# Designing a minibinder against a bacterial sulfurtransferase

The site on this bacterial sulfurtransferase posed a problem of mixed chemistry: a largely helical surface with hydrophobic side chains set among many aspartates and glutamates. Covering a hydrophobic patch is usually favorable, but stripping water from neighboring carboxylates is costly unless they find new partners.

The target sequence was: MSDILKRIHSPASVRNDPNGNLFGAIPWSEHEAIERAAEIGITMNDNQWDIVLFVRDYYRGRGDEASAREVMKALGEEFAGDGGRKWLYQCFPGGPVNQASFIAGIPIPSGASDPSFGSRL

The starting design, a helical minibinder of 84 residues, was: SDIEDFIKRVENQPADDSVLRAARYYIKKTYRKIRRLERELEKAESEGDDDEEARRIKKAIKELRRLLKKLKRLYIKYLRELSQ

Predicted starting complex, target first:
């Protein structure tokens, strides 16, 4: 199933995605990110872009090994100077890990959407 | 490092808005890492008996400041190419 989805990705889309190629992650483009953000009601300002690019960069280094809690910890540490988790939820009210990963076009880390956690990551 | 890998990937590419956005992201990331290390340095120096740790942190900050300078030059280069 995942190989079929990868074959569906257009080569032209990959070639027009310098941020995706520059971060070495799953093929992706700024246009695709904006479309994904619109689907979940997120406006892509500088703050949202910083978080989304961080999540793609983190995925490049860790792949599927990171859980949602690990990604959230990494986000909190990276953006501590901007306000940490409070600021992250201001940027992504539905959960920074869940929403940023979706917009970034990478697999959502395990546990990001699990209702048993009480609040979405 | 991811910063050096980025610089290597883009230094010969033509300017566009996506490369400019990525360069700005790495500038901010590098600055945040320097500030984090500066706080760690202050802690190591206040403890007094961790001189090797303090020297290691100072070396890391110096290297990151070097990379930040390269990123800023690259960003200005792309700005000129797109804005001129």
């Amino acid at each position: 199933m995942s190989d079929i989805l990868k074959r569906i990705h257009s080569p032209a889309s990959v070639r027009n995605d310098p941020n995706g190629n520059l971060f070495g992650a799953i093929p992706w483009s700024e246009h695709e990110a904006i479309e994904r953000a619109a689907e979940i009601g997120i406006t892509m300002n500088d703050n949202q872009w910083d978080i989304v690019l961080f999540v793609r960069d983190y995925y490049r280094g860790r792949g599927d090994e990171a859980s949602a809690r690990e990604v959230m910890k990494a986000l909190g540490e990276e953006f501590a100077g901007d306000g940490g988790r409070k600021w992250l939820y201001q940027c992504f009210p539905g959960g920074p890990v869940n929403q940023a990963s979706f917009i970034a076009g990478i697999p959502i880390p395990s546990g990001a959407s699990d209702p048993s956690f009480g609040s979405r990551l | 490092s991811d910063i050096e890998d980025f610089i290597k990937r883009v230094e010969n590419q033509p300017a566009d808005d996506s490369v400019l956005r990525a360069a700005r992201y790495y500038i901010k990331k590098t600055y945040r890492k320097i500030r984090r290390l500066e706080r760690e340095l202050e802690k190591a120096e206040s403890e007094g008996d961790d001189d090797e740790e303090a020297r290691r942190i100072k070396k890391a900050i110096k290297e990151l400041r070097r990379l930040l300078k390269k990123l800023k030059r690259l960003y200005i280069k792309y700005l000129r190419e797109l804005s001129q």

All structures and effects on binding described here came from a computational model, and none was measured at the bench.

At the start, the binder's second helix supplied most of the interface. Its Ser18 and Arg21 met target Glu30, its Tyr25 lay against target Asp50, Leu53 and Phe54, and basic residues along its length paired with target Asp46, Asp50 and Glu78. Each new design was made from, and compared with, the best design so far. All edits were to the binder.

Design 1. Arg9Glu + Arg24Lys + Lys28Val changed three basic residues. Arg9, in the first helix, grazed target Leu22, while Arg24 and Lys28, in the second, formed salt bridges with target Asp46 and Asp50, respectively. Predicted binding was weaker, and the starting design stayed. The variant could not be placed reliably on the target. Reduced positive charge facing an acidic surface was a plausible cause, although no single edit could be blamed.

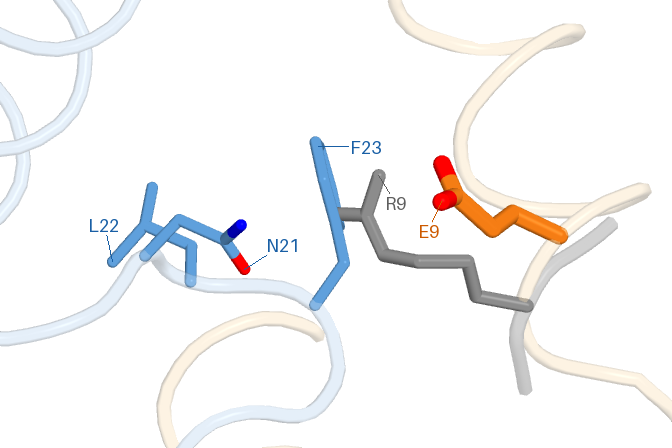
Arg9Glu near target Asn21, Leu22 and Phe23, with the old side chain gray, the new one orange and target residues blue. These views use one predicted model apiece and draw its polar contacts as dashes; the description keeps to bonds found in a majority of the models.

Design 2. In Phe6His + Gln13Met + Arg24Glu, only Arg24 had held a steady partner, target Asp46; Phe6 sat in the first helix and Gln13 in a loop. The modelled interface deteriorated, so the edits were dropped. No dependable arrangement of the complex emerged, perhaps because glutamate turned the attraction to Asp46 into repulsion.

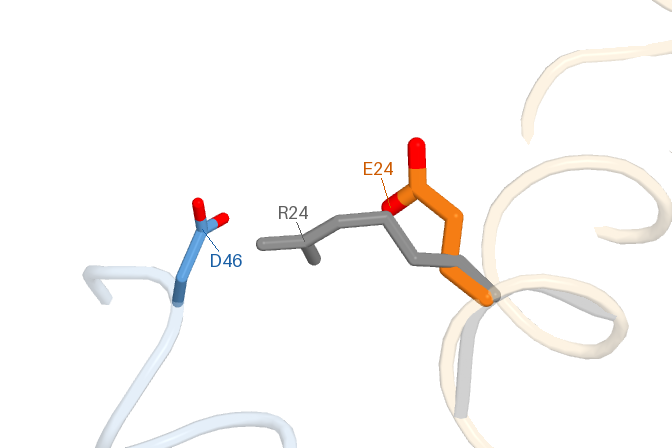
Arg24Glu beside target Asp46, with the variant laid onto the earlier design's pose.

Design 3. Leu71Val shortened a hydrophobic residue in the third helix that had no lasting contact with the target. The edit was predicted to strengthen binding and was carried forward. Valine made no lasting contact either, and binder Arg24 stopped packing against target Asp46 while keeping its salt bridge. The contacts did not explain the gain.

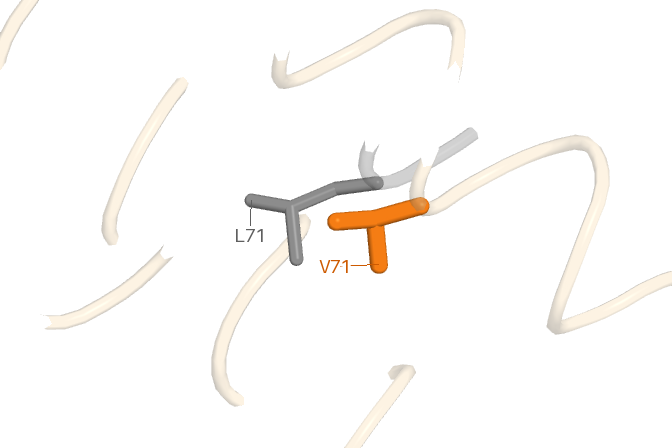
Leu71Val, with no target residue close enough to be drawn.

Design 4. Asp2Phe + Ala22Arg + Arg24Lys spanned the first two helices. Asp2 had sat near the like charge of target Asp57, Ala22 had no steady partner, and Arg24 paired with target Asp46. Predicted binding was much stronger, making this the best design so far. The binder shifted, and its Phe2 rested against target Arg15, Asp57, Arg60 and Gly61. Its Arg22 touched target Pro18, hydrogen-bonded to Asn19 and formed a salt bridge with Glu30, while its Lys24 preserved the pairing with target Asp46. Relieved repulsion, added packing and a new charge pair could all have contributed.

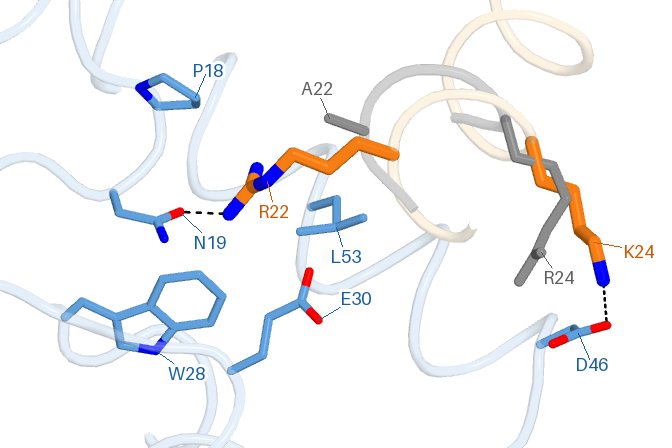
Ala22Arg + Arg24Lys with target Pro18, Asn19, Trp28, Glu30, Asp46 and Leu53.

Design 5. Arg22Phe put an aromatic ring in place of the arginine that reached target Pro18, Asn19 and Glu30. This weakened predicted binding, and arginine was retained. The ring found hydrophobic company in target Leu22, Phe23 and Leu53, but the salt bridge disappeared, as did the hydrogen bond from binder Ser18 to target Glu30. Binder Arg9 also came near the like charge of target Arg60. The new packing apparently could not repay these polar costs.

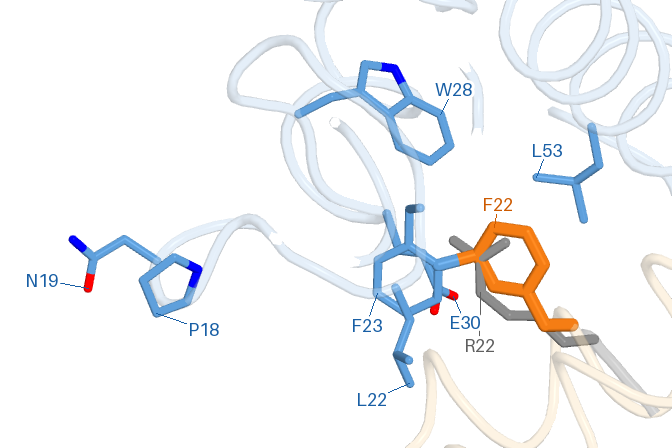
Arg22Phe among target Pro18, Asn19, Leu22, Phe23, Glu30 and Leu53.

Design 6. Phe2Asn + Leu20Ile + Tyr31Arg replaced the ring lying against target Arg15, Asp57, Arg60 and Gly61, along with two second-helix residues that lacked steady partners. The modelled interface deteriorated, and none of the edits was kept. Asn2 touched only target Asp57, and binder Lys29 switched its salt bridge from target Glu78 to Asp57. Lost coverage at position 2 was a likely cause, though the other edits may have mattered.

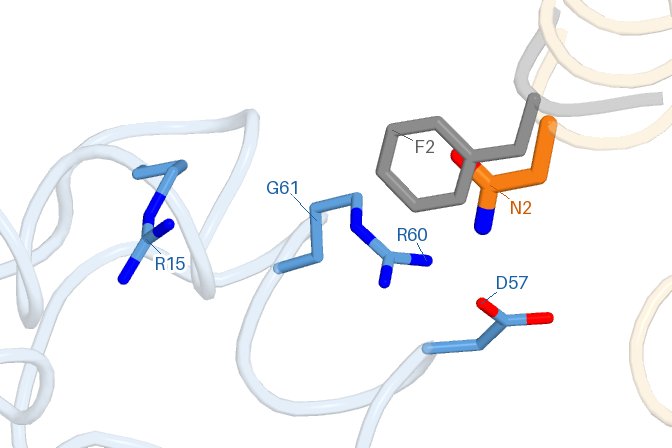
Phe2Asn with target Arg15, Asp57, Arg60 and Gly61.

Design 7. Phe2Ile + Tyr25Arg + Tyr26Phe altered the same ring and two tyrosines in the second helix. Tyr25 had covered target Asp50, Leu53 and Phe54 and hydrogen-bonded to the Phe54 backbone, while Tyr26 hydrogen-bonded to target Asp57. Predicted binding was far weaker, so the set was discarded. The model found no convincing placement. Arginine may have suited the hydrophobic patch poorly despite the surrounding acids, and phenylalanine lacked tyrosine's hydroxyl, but the three effects could not be separated.

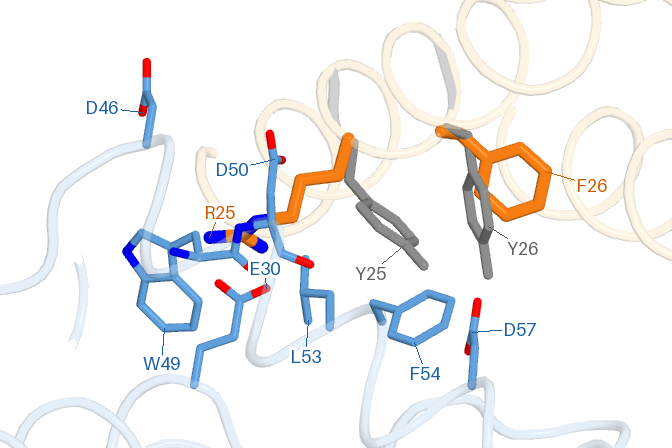
Tyr25Arg + Tyr26Phe laid onto the earlier design's pose, near target Asp50, Leu53, Phe54 and Asp57.

Design 8. Phe2Gln + Arg22Thr + Arg32His reached across the site. Phe2 lay by target Asp57 and Arg60, Arg22 paired with target Glu30, and Arg32, farther along the second helix, paired with target Glu78 and leaned on Phe79. The modelled interface deteriorated sharply, leaving design 4 as the best design so far. The binder's position became uncertain, plausibly because several separate anchors went at once. Threonine and histidine offered neither arginine's reach nor its dependable charge.

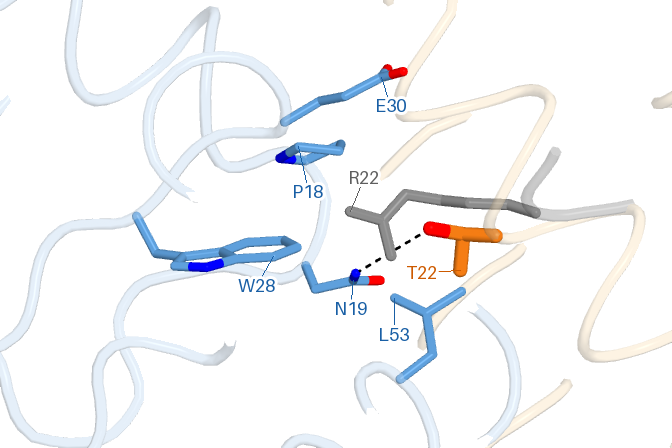
Arg22Thr with target Pro18, Asn19, Trp28, Glu30 and Leu53.

Design 9. Arg9Leu + Lys29His replaced a first-helix arginine resting on target Pro18 and a second-helix lysine paired with target Glu78. The modelled interface improved, and both edits were carried forward. Leu9 had no steady partner, His29 hydrogen-bonded to target Glu78, and binder Arg32 gained a salt bridge with target Asp82. A better fit around these acids may have outweighed the loss of positive charge, though neither edit was tried alone.

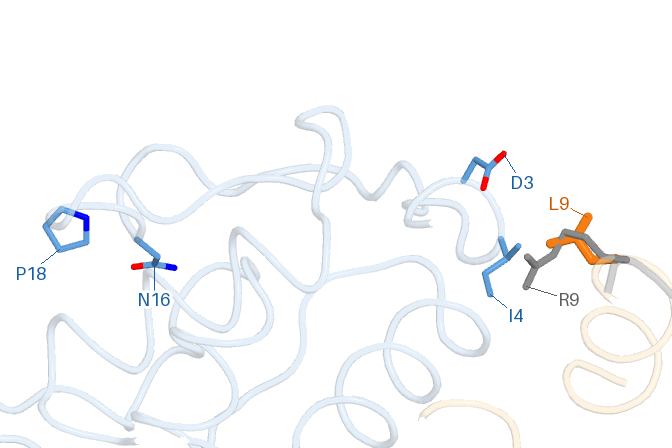
Arg9Leu near target Asp3, Ile4, Asn16 and Pro18.

Design 10. Val19Phe enlarged a second-helix residue that made no regular contact with the target. Predicted binding was essentially unchanged, and valine stayed. The ring found no regular partner either, which suggested that bulk here added little to the interface.

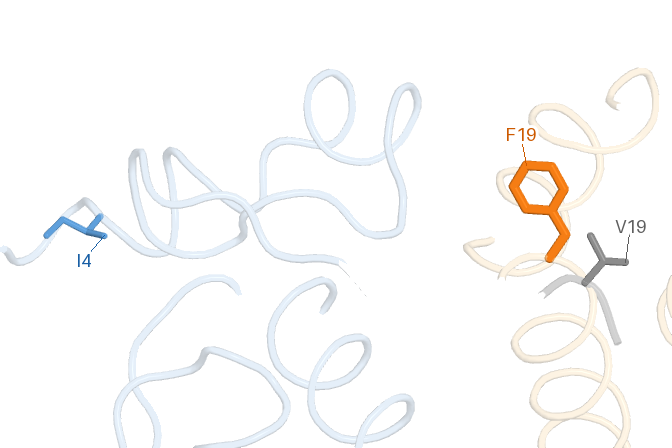
Val19Phe with target Ile4.

Design 11. Tyr31Gly + Ile57Leu changed residues in the second and third helices, neither in steady contact with the target. The pair was predicted to weaken binding and was set aside. The new residues also lacked partners, yet the binder shifted. Its Arg32 lost salt bridges with target Asp50 and Glu78, although its Lys28 gained one with target Asp82. Glycine tends to destabilize helices, so it may have loosened the one carrying the interface.

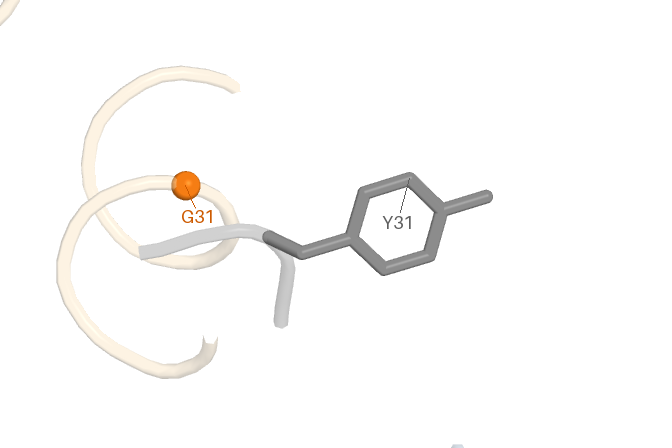
Tyr31Gly, with no target residue near enough to be shown.

Design 12. Ser18Glu + Glu38Thr edited the second helix, where Ser18 hydrogen-bonded to target Glu30 and Glu38 had no steady partner. Predicted binding became much weaker, and the edits were dropped. In a shifted pose, Glu18 lay against target Glu30 and hydrogen-bonded to its backbone. Binder Arg22 lost its salt bridge with that glutamate and approached the like charge of target Arg56. Placing one carboxylate beside another probably disrupted the local network.

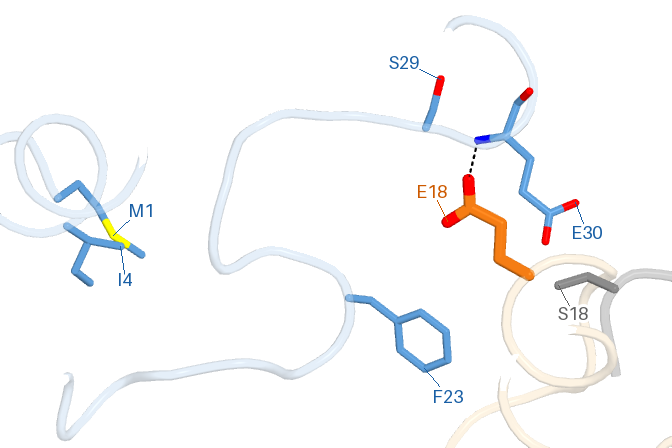
Ser18Glu with target Met1, Ile4, Phe23, Ser29 and Glu30.

Design 13. Ser18Tyr exchanged the same small partner of target Glu30 for a large, neutral one. The modelled interface deteriorated, so serine remained. Tyr18 bonded to target Glu30 through its own backbone, and the binder moved. Its Arg22 again left target Glu30, this time pairing with Asp57 while sitting near Arg56. Since an uncharged replacement also displaced Arg22, size at position 18 seemed to matter.

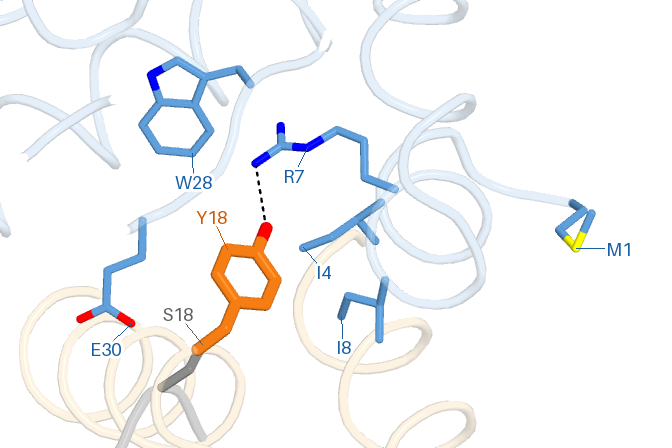
Ser18Tyr with target Met1, Ile4, Arg7, Ile8, Trp28 and Glu30.

Design 14. Ser18Glu + Lys28Asn replaced the serine bonded to target Glu30 and the lysine paired with target Asp50. Together they were predicted to weaken binding greatly, and neither was adopted. No trustworthy pose was obtained. The disturbance seen with larger residues at position 18 may have been compounded by leaving Asp50 without its lysine.

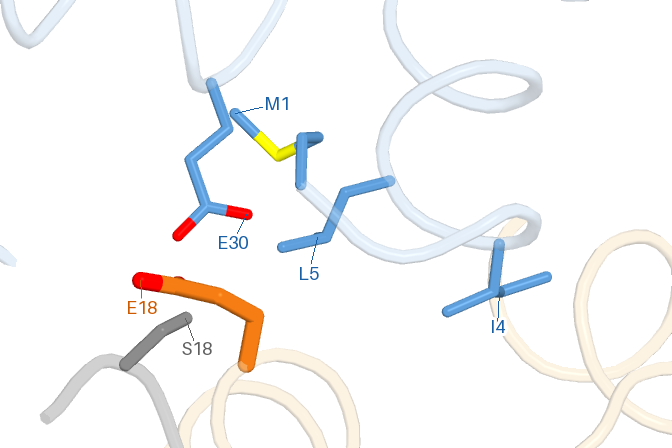
Ser18Glu near target Met1, Ile4, Leu5 and Glu30.

Design 15. Arg32Val + Arg36Tyr changed arginines one helical turn apart. Arg32 formed salt bridges with target Asp50, Glu78 and Asp82 and lay against Phe79, whereas Arg36 only brushed target Glu77. Predicted binding was far weaker, and both arginines stayed. The model could not settle on a reliable complex. Losing Arg32 was the likelier cause, since valine could not pair with those acids, but that edit was not isolated.

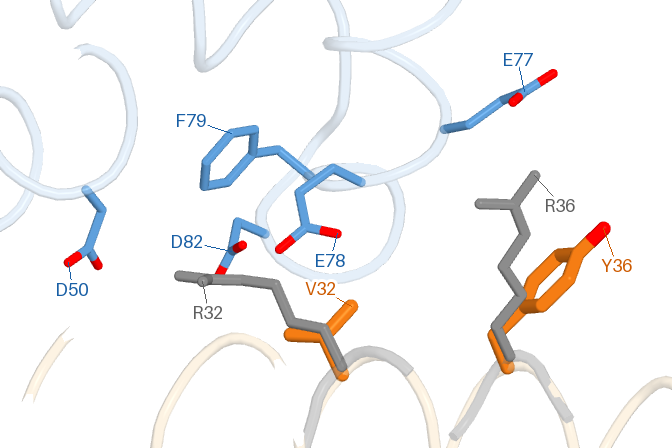
Arg32Val + Arg36Tyr laid onto the earlier design's pose, with target Asp50, Glu77, Glu78, Phe79 and Asp82.

Design 16. Phe2Asn + Lys28Gly replaced the ring covering target Asp57, Arg60 and Gly61 and the lysine paired with target Asp50. The modelled interface deteriorated, and the edits were not kept. Asn2 hydrogen-bonded to the side chain and backbone of target Asp57, while Gly28 had no steady partner. As the binder shifted, its Arg22 lost target Glu30 and its Arg32 lost target Asp82. The new hydrogen bonds apparently did not make up for the missing ring and salt bridges.

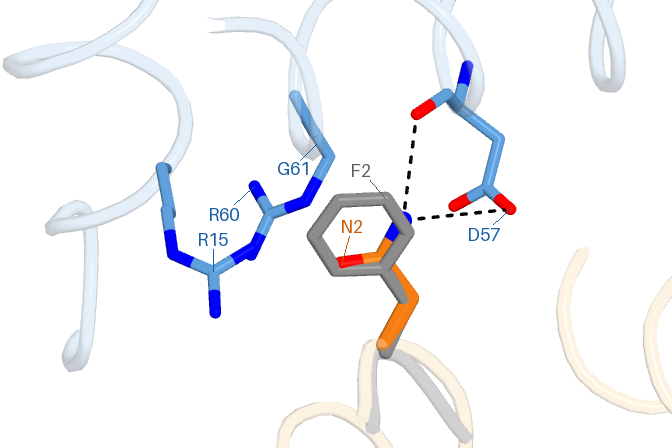
Phe2Asn with target Arg15, Asp57, Arg60 and Gly61, the old binder laid onto the new pose.

The best design overall was design 9, which differed from the start by Asp2Phe + Arg9Leu + Ala22Arg + Arg24Lys + Lys29His + Leu71Val. Its interface was modelled with confidence, and its predicted binding was much stronger than that of the starting design.

Its sequence was: SFIEDFIKLVENQPADDSVLRRAKYYIKHTYRKIRRLERELEKAESEGDDDEEARRIKKAIKELRRLLKKVKRLYIKYLRELSQ

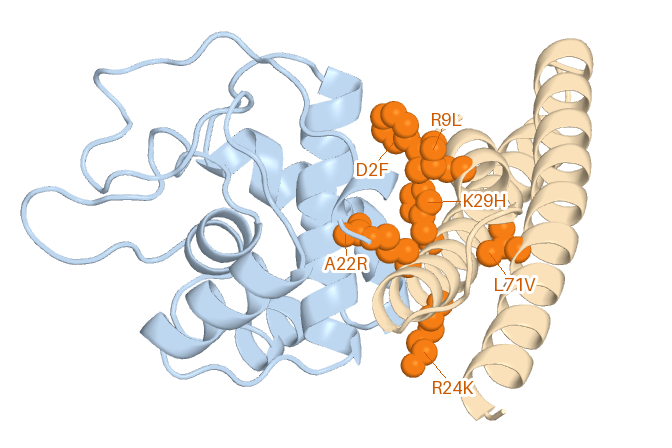
The whole final complex, with the target pale blue, the binder pale orange and side chains that differ from the start as orange spheres.

For this target, the predictions favored a helix that met the acids with well-placed basic side chains: binder Arg21 and Arg22 at target Glu30, Lys24 at target Asp46, Lys28 at target Asp50, and Arg32 among target Asp50, Glu78 and Asp82. The arginines also lay against target Trp49, Leu53 and Phe79, serving both kinds of chemistry at the site. Aromatic rings were favored at binder position 25, over target Leu53 and Phe54, and at position 2, by target Asp57, Arg60 and Gly61. A small Ser18, together with Tyr26 and His29, supplied hydrogen bonds to target Glu30, Asp57 and Glu78, respectively.

Single edits argued against a bulky residue at binder position 18 and against trading Arg22 for a hydrophobic ring. With less certainty, because the edits came in groups, the predictions also disfavored acids facing target acids, glycine within the second helix, and the loss of binder Phe2, Tyr25, Lys28 or Arg32. Where a positive charge sat appeared to matter more than how much charge the binder carried.